# Varying a nanobody against a Burkholderiales copper-binding protein

The starting design is a nanobody that sits against several strands and a methionine-containing loop of its target, a copper-binding protein from Burkholderiales. All structures and outcomes here are computed predictions, and none has been measured.

Target sequence: MSIIKFLALSIFTAAAFHTAIAADHSMSATASASANSTNSDMTDGEVKKIDKSANKITLKHGDIKNLDMPGMTMVFRLKDPAVLDTFKVGDKVKFKAEKADGAIFATEIQVAK

Starting design: DVQLVESGGGLVNPGGSLRLSCAASGRTSGLNLMGWFRQAPGKEREFVVAIWGNYPLPDAVSLEGRFTISRDNAKNTVYLQINSLRPEDTAVYYCASPPNGRYIDTSDPDDYDYWGQGTLVTVSS

In silico complex, binder last:
Amino acid sequence: MSIIKFLALSIFTAAAFHTAIAADHSMSATASASANSTNSDMTDGEVKKIDKSANKITLKHGDIKNLDMPGMTMVFRLKDPAVLDTFKVGDKVKFKAEKADGAIFATEIQVAK
Amino acid sequence: DVQLVESGGGLVNPGGSLRLSCAASGRTSGLNLMGWFRQAPGKEREFVVAIWGNYPLPDAVSLEGRFTISRDNAKNTVYLQINSLRPEDTAVYYCASPPNGRYIDTSDPDDYDYWGQGTLVTVSS
Repeated sequence: MSIIKFLALSIFTAAAFHTAIAADHSMSATASASANSTNSDMTDGEVKKIDKSANKITLKHGDIKNLDMPGMTMVFRLKDPAVLDTFKVGDKVKFKAEKADGAIFATEIQVAK
Repeated sequence: DVQLVESGGGLVNPGGSLRLSCAASGRTSGLNLMGWFRQAPGKEREFVVAIWGNYPLPDAVSLEGRFTISRDNAKNTVYLQINSLRPEDTAVYYCASPPNGRYIDTSDPDDYDYWGQGTLVTVSS
């Protein structure tokens, strides 16, 4: 519920109805809206453990729809070890879980508000 | 009721390999998450690796990728391939499964309800 006001604001009538004369929120939001449409697979999580030496992060996460996986706490491997420096235990995050080469990876992980 | 039976343990030389099996029987529908744990003498049970459906999850940090999990759904059997065995891998290995529909921590043995009797792996020194 907490983000609905942002979306409602982004859709105020000037931006939605006559796109040829779109209002101010659609200037930046038009680019953002294109990027936003690709984030439908984002999963909410909470950082429970970080192990930088192994490039691993333990997340308590919600349902991961693209894997048909219910919420649980499990370890994820990351591609970029530098990303781990931006998190601490207790942080709320959003991330994608993807299947690659018969394994599961967390990608596009970022702190959430 | 679910029954889990491990097999494939034995005595191996350092650097060797073993494949452990975990055969499931009984009401096995919905056993999507299966985990392997191990217990060395005088230690608590330690998470090794788990599998969700047919997708291996990352193994425990200390194992450095030497343990590979897989599943054969037709046989209701999960396998643990253990490579580059070291003396510190000596332990009883258990497979386990949590109840369906409950949130669990995959690395926490207390969250698993169904356990096999274990299979002993001994790595000679």

Residues are numbered sequentially along each chain, not by an antibody scheme.

In the binder's CDR2, Trp52 rests on target Met69, Pro70 and Met72. Tyr55 hydrogen-bonds to target Lys99 and touches target Ile104, Leu57 meets target Met74, and Pro58 lies against target Val75 and Phe76. Asp59 forms a salt bridge with target Lys56, which the binder's framework Val61 also touches.

The binder's CDR3 gathers around target Thr73. Tyr103 hydrogen-bonds to it while covering target Lys60, Gly71 and Met72. Binder Ile104 and Thr106 pair with its backbone, and Asp105 leans against it.

Each variant is made from, and compared with, the best design so far, called the incumbent. Replacements are always in the binder.

## 1. Tyrosine 55 to phenylalanine

Changing tyrosine 55 to phenylalanine likely leaves complex formation about the same. Without its hydroxyl, this CDR2 ring loses the hydrogen bond to target Lys99, but it still lies against target Lys99 and Ile104 and now touches Met69. The bond appears dispensable, or else the added nonpolar contact offsets it. The starting design remains the incumbent.

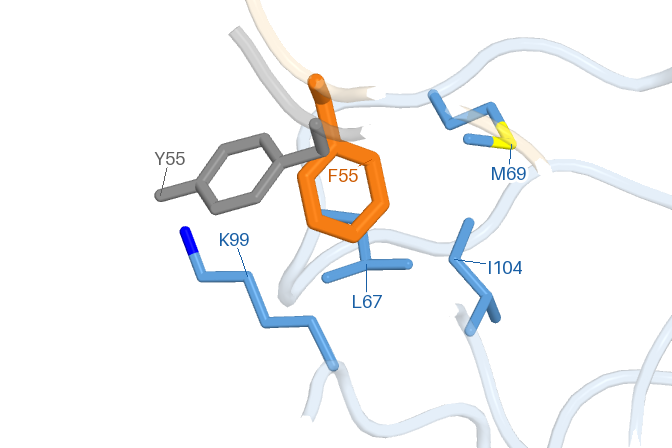
Tyrosine 55 to phenylalanine near target Leu67, Met69, Lys99 and Ile104, with the old side chain gray, the new one orange and target residues blue. The close-ups each come from a single predicted structure, whose polar contacts are dashed; the text counts only contacts that most of the models share.

## 2. Tyrosine 103 to histidine, isoleucine 104 to valine

With tyrosine 103 to histidine and isoleucine 104 to valine, the predicted affinity class is improved. Histidine offers a smaller polar ring that keeps tyrosine's contacts with target Lys60, Gly71, Met72 and Thr73, hydrogen bonds included. Val104 keeps the backbone pairing with target Thr73, while binder Pro58 loses touch with target Phe76. The contacts do not explain the gain, and neither replacement can be credited alone. Both are carried forward.

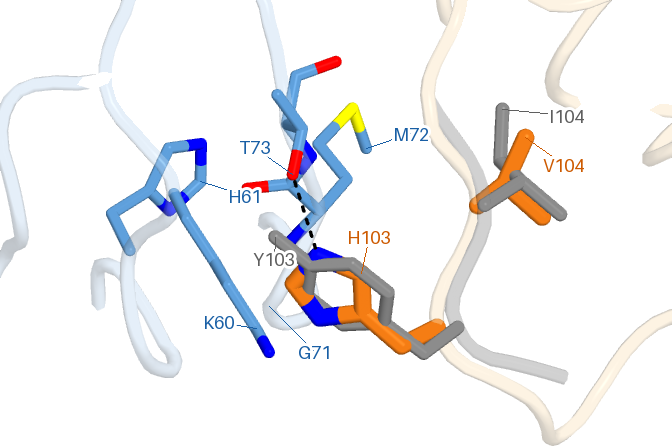
Tyrosine 103 to histidine and isoleucine 104 to valine, with target Lys60, His61, Gly71, Met72 and Thr73.

## 3. Histidine 103 to arginine, threonine 106 to serine

Changing histidine 103 to arginine and threonine 106 to serine is predicted to give a poorer binder than the incumbent. Arginine reaches the backbone of target His61 and still touches Gly71, but gives up the ring's contacts with Lys60, Met72 and Thr73. Ser106 keeps the backbone pairing with target Thr73 but loses threonine's additional hydrogen bond there. Either loss could loosen CDR3, and the incumbent stays.

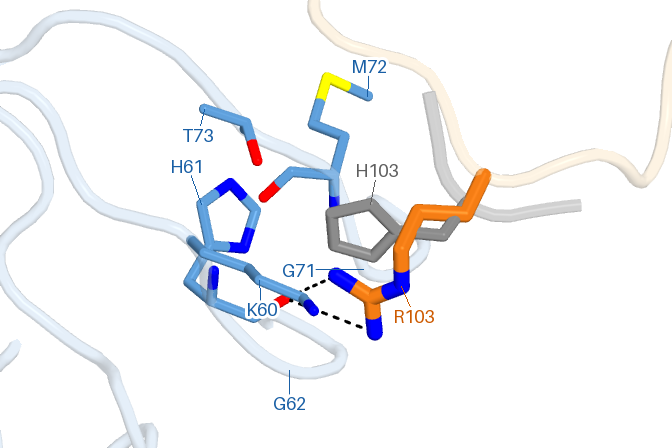
Histidine 103 to arginine, with target Lys60, His61, Gly62, Gly71, Met72 and Thr73.

## 4. Tyrosine 55 to serine, threonine 106 to arginine

If tyrosine 55 to serine and threonine 106 to arginine are tested together, the variant should come out far behind the incumbent. It cannot be placed reliably on the target, so its contacts are unknown. Serine may be too short to reach target Lys99 as tyrosine does, and arginine may be too bulky beside target Thr73. Their effects cannot be separated, and neither is kept.

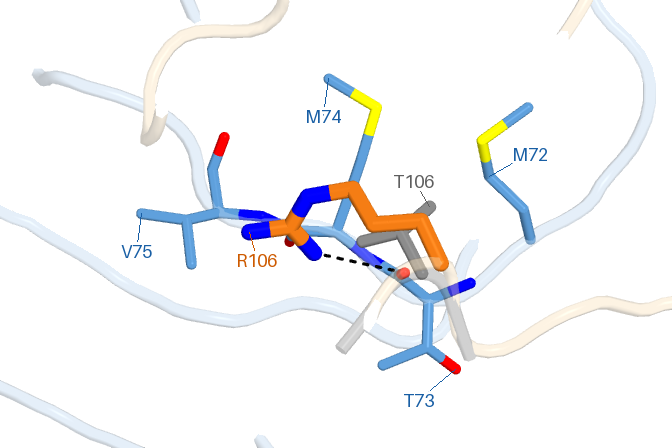
Threonine 106 to arginine, with target Met72, Thr73, Met74 and Val75.

## 5. Tyrosine 55 to isoleucine, threonine 106 to valine

For tyrosine 55 to isoleucine with threonine 106 to valine, the model predicts improved binding to the target. Ile55 trades the hydrogen bond to target Lys99 for nonpolar contact with target Ile104. Valine resembles threonine with a methyl in place of the hydroxyl: it drops a hydrogen bond to target Thr73, keeps the backbone pairing and settles against Met72 and Met74. Binder Trp52 loses a contact with target Asp68.

Both replacements put hydrocarbon against hydrophobic neighbors, which plausibly explains the gain, though their shares are unknown. This variant becomes the incumbent.

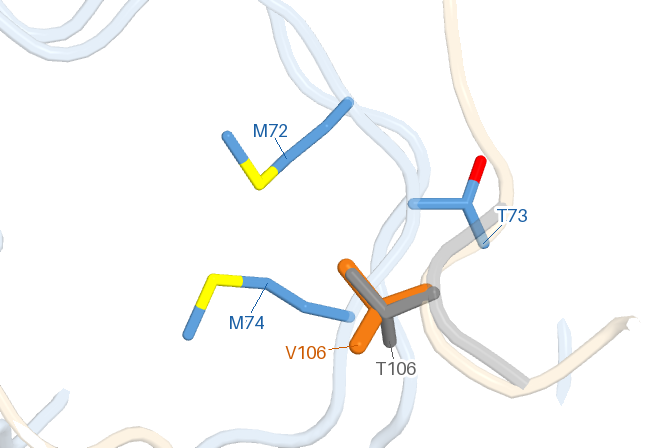
Threonine 106 to valine, with target Met72, Thr73 and Met74.

## 6. Histidine 103 to valine

As a result of histidine 103 to valine, affinity toward the target is expected to fall. Valine touches only target Gly71, losing the contacts with Lys60 and Met72 and the hydrogen bonds to Thr73. Tyrosine and histidine both span this patch, whereas arginine and valine do not, which suggests that the site suits a flat ring with a polar group. His103 stays.

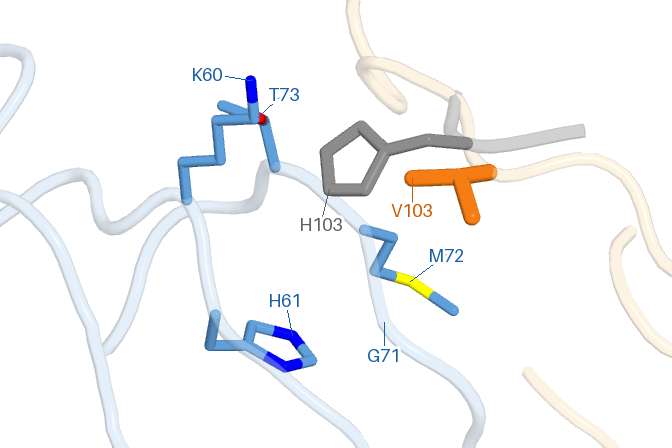
Histidine 103 to valine, with target Lys60, His61, Gly71, Met72 and Thr73.

## 7. Tryptophan 52 to tyrosine

Changing tryptophan 52 to tyrosine likely has little effect on complex formation. Both residues rest on target Met69, Pro70 and Met72. Aromatic faces sit well against proline and methionine, and the smaller ring seems to be enough. The incumbent keeps Trp52.

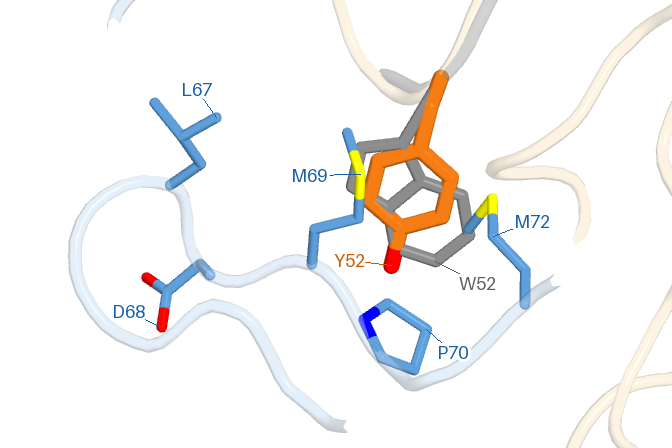
Tryptophan 52 to tyrosine, with target Leu67, Asp68, Met69, Pro70 and Met72.

## 8. Aspartate 105 to asparagine

For aspartate 105 to asparagine, the predicted affinity class is essentially unaltered. The similarly shaped amide leans on target Thr73 as the acid does. Aspartate has no salt bridge with the target to lose, so its charge probably matters little. The replacement is not kept.

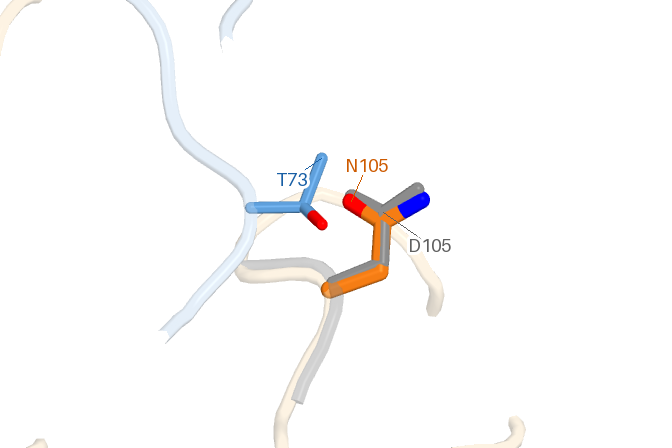
Aspartate 105 to asparagine, beside target Thr73.

## 9. Tryptophan 52 to lysine, aspartate 59 to glycine

Changing tryptophan 52 to lysine and aspartate 59 to glycine is predicted to give a much poorer binder than the incumbent. No dependable arrangement of the complex emerges. Lysine puts a flexible, charged chain where a ring covers target Met69, Pro70 and Met72, and glycine removes the acid that pairs with target Lys56. Either could be responsible, and both are dropped.

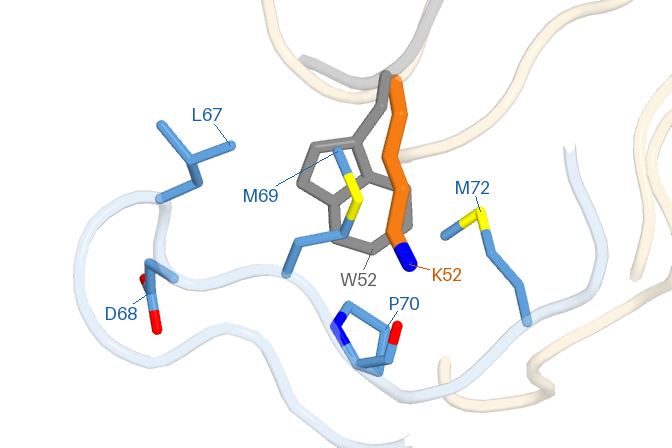
Tryptophan 52 to lysine, laid onto the earlier design's pose, with target Leu67, Asp68, Met69, Pro70 and Met72.

## 10. Valine 104 to serine

If valine 104 to serine is tested, it should finish far behind the incumbent. Ser104 keeps the backbone pairing with target Thr73 and even adds a hydrogen bond. Next door, however, binder His103 loses its contacts with target Lys60 and Gly71 and its bond to the Thr73 backbone. The branched, nonpolar side chain of valine or isoleucine may hold CDR3 in the shape that presents residue 103. Val104 stays.

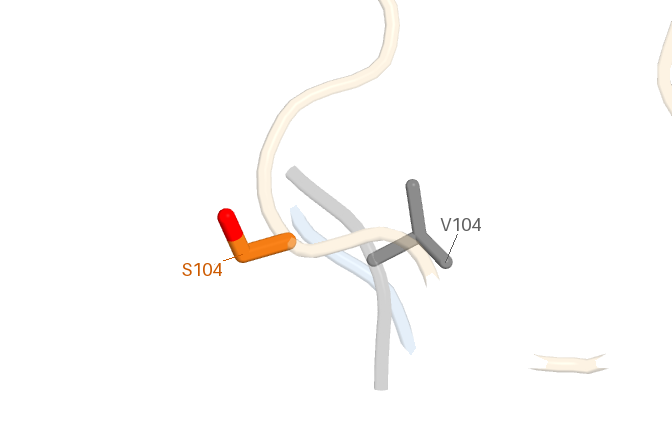
Valine 104 to serine, with no target residue close enough to be drawn.

## 11. Proline 58 to glutamate

For proline 58 to glutamate, the model predicts stronger binding to the target. Proline only touches target Val75 and Arg77. Glutamate keeps that contact and forms salt bridges with target Lys56 and Arg77, although binder Asp59 loses a backbone hydrogen bond to Lys56. An acid reaching between these basic residues is the likely source of the gain. This variant becomes the incumbent.

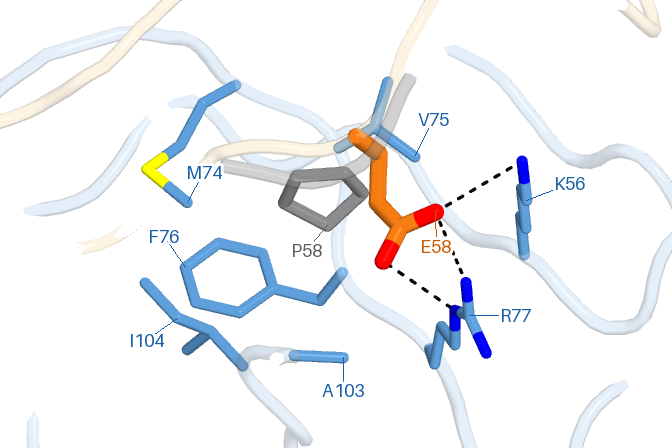
Proline 58 to glutamate, with target Lys56, Met74, Val75, Phe76, Arg77, Ala103 and Ile104.

## 12. Tryptophan 52 to tyrosine, aspartate 105 to asparagine

As a result of tryptophan 52 to tyrosine and aspartate 105 to asparagine, predicted affinity neither rises nor falls appreciably. Tyr52 preserves the contact with target Met69, Pro70 and Met72, and Asn105 the contact with Thr73. The two behave together as they do separately, and the incumbent stands.

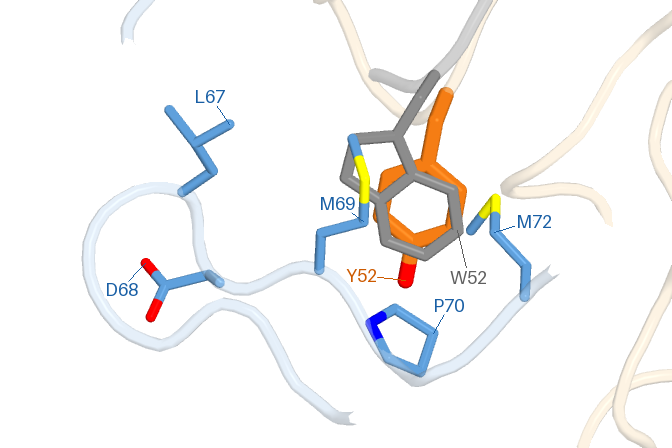
Tryptophan 52 to tyrosine, with target Leu67, Asp68, Met69, Pro70 and Met72.

## 13. Proline 99 to phenylalanine, aspartate 105 to asparagine

Changing proline 99 to phenylalanine and aspartate 105 to asparagine likely leaves complex formation much as it is. Neither proline nor phenylalanine at this CDR3 position makes lasting contact with the target, and Asn105 still touches target Thr73. Binder Asp59 loses its salt bridge to target Lys56 at no evident cost, perhaps because Glu58 also engages that lysine. Neither replacement is kept.

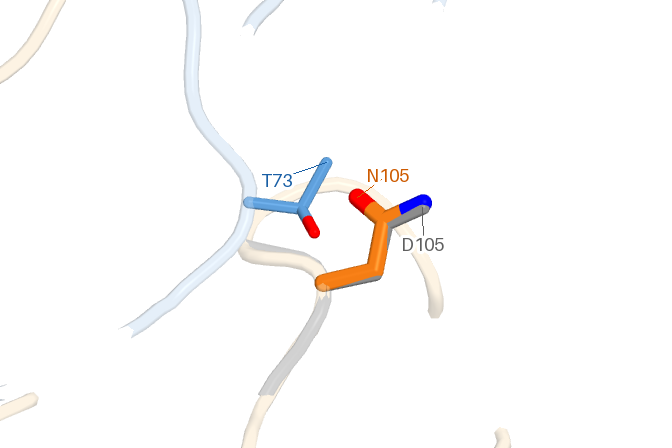
Aspartate 105 to asparagine, beside target Thr73.

## 14. Glycine 53 to arginine, aspartate 105 to asparagine

With glycine 53 to arginine and aspartate 105 to asparagine, the expected affinity class is about the same. Glycine has no stable target contact, whereas arginine reaches from CDR2 to form a salt bridge with target Asp68. Asn105 stays against target Thr73. The new bridge may only repay the cost of ordering and desolvating a long, charged side chain. The incumbent stands.

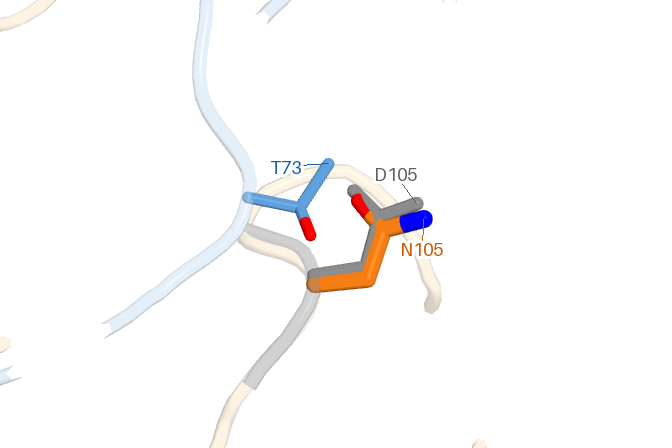
Aspartate 105 to asparagine, next to target Thr73.

## 15. Tryptophan 52 to tyrosine

Changing tryptophan 52 to tyrosine, now alone in the Glu58 background, is predicted to give a binder on a par with the incumbent. The ring again covers target Met69, Pro70 and Met72. Binder Asp59 regains its backbone hydrogen bond to target Lys56, with no clear benefit. Trp52 stays.

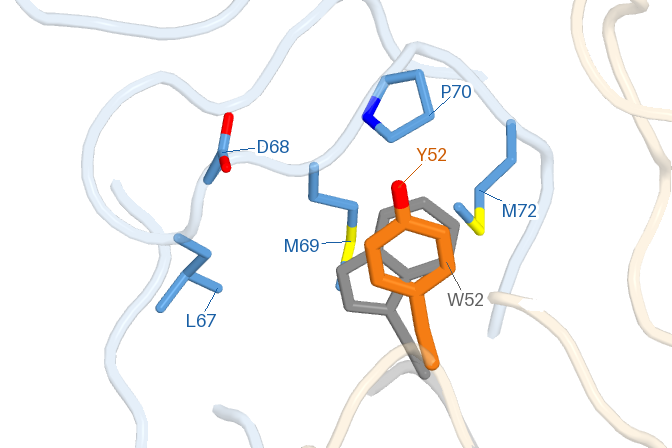
Tryptophan 52 to tyrosine, near target Leu67, Asp68, Met69, Pro70 and Met72.

## 16. Proline 56 to arginine, leucine 57 to arginine

If proline 56 to arginine and leucine 57 to arginine are tested together, the variant should fall well behind the incumbent. Proline only grazes target Gly102, while Arg56 pairs with its backbone. Arg57 keeps leucine's contact with target Met74 and adds Met69. These extra contacts do not account for the loss. A charge among methionines may be costly, or CDR2 may need proline's rigidity. Neither replacement is kept.

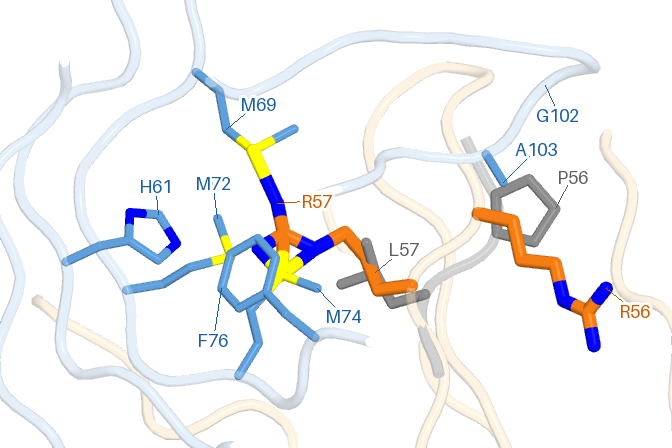
Proline 56 to arginine and leucine 57 to arginine, with target His61, Met69, Met72, Met74, Phe76, Gly102 and Ala103.

## 17. Tryptophan 52 to glutamate

For tryptophan 52 to glutamate, the model predicts severely impaired binding, and it finds no trustworthy placement on the target. A carboxylate is a poor substitute for a ring against target Met69, Pro70 and Met72. With tyrosine tolerated and the lysine-containing variant far behind, the position appears to need a broad, uncharged surface. Trp52 stays.

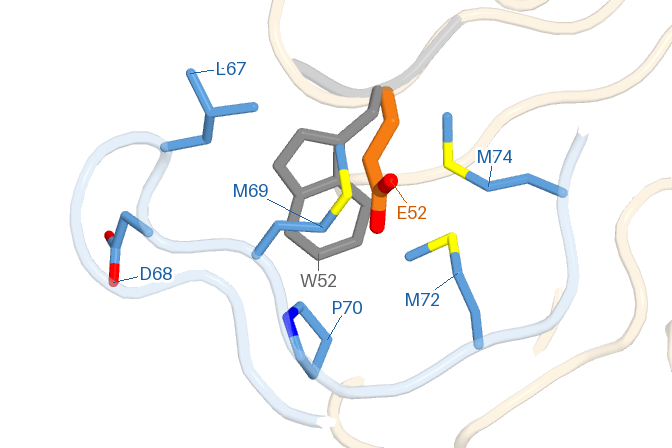
Tryptophan 52 to glutamate, laid onto the earlier design's pose, with target Leu67, Asp68, Met69, Pro70, Met72 and Met74.

## The final design

The best design overall is variant 11, which carries Ile55, Glu58, His103, Val104 and Val106. It is predicted to bind far better than the starting design, and its interface is modelled with confidence.

Final design: DVQLVESGGGLVNPGGSLRLSCAASGRTSGLNLMGWFRQAPGKEREFVVAIWGNIPLEDAVSLEGRFTISRDNAKNTVYLQINSLRPEDTAVYYCASPPNGRHVDVSDPDDYDYWGQGTLVTVSS

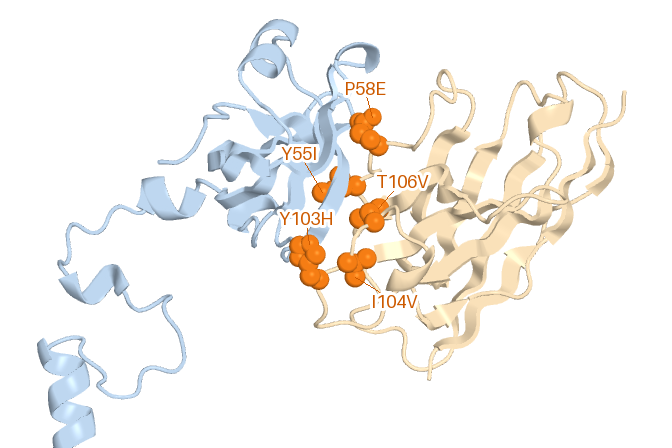
The whole final complex, with the target pale blue, the binder pale orange and the side chains that differ from the start as orange spheres.

## What the target wants

The predictions favor nonpolar cover for the target's methionines. That means an aromatic ring, tryptophan or tyrosine, at binder position 52 against target Met69, Pro70 and Met72, with Leu57 retained against target Met74. Binder Ile55 against target Ile104 and binder Val106 against target Met72 and Met74 are favored as a pair.

Along target Thr73, they favor backbone pairing from binder positions 104 and 106, a polar ring such as histidine at 103, and a branched, nonpolar residue at 104. Target Lys56 and Arg77 call for glutamate at binder position 58. Aspartate and asparagine serve equally at 105, and the larger residues tried at 53 and 99 bring no clear advantage.

The predictions most clearly disfavor glutamate at binder position 52, serine at 104 and valine at 103. Also best avoided, though tested only as pairs, are Lys52 with Gly59, Ser55 with Arg106, Arg56 with Arg57, and Arg103 with Ser106. Added hydrogen bonds or salt bridges do not by themselves ensure better predicted binding.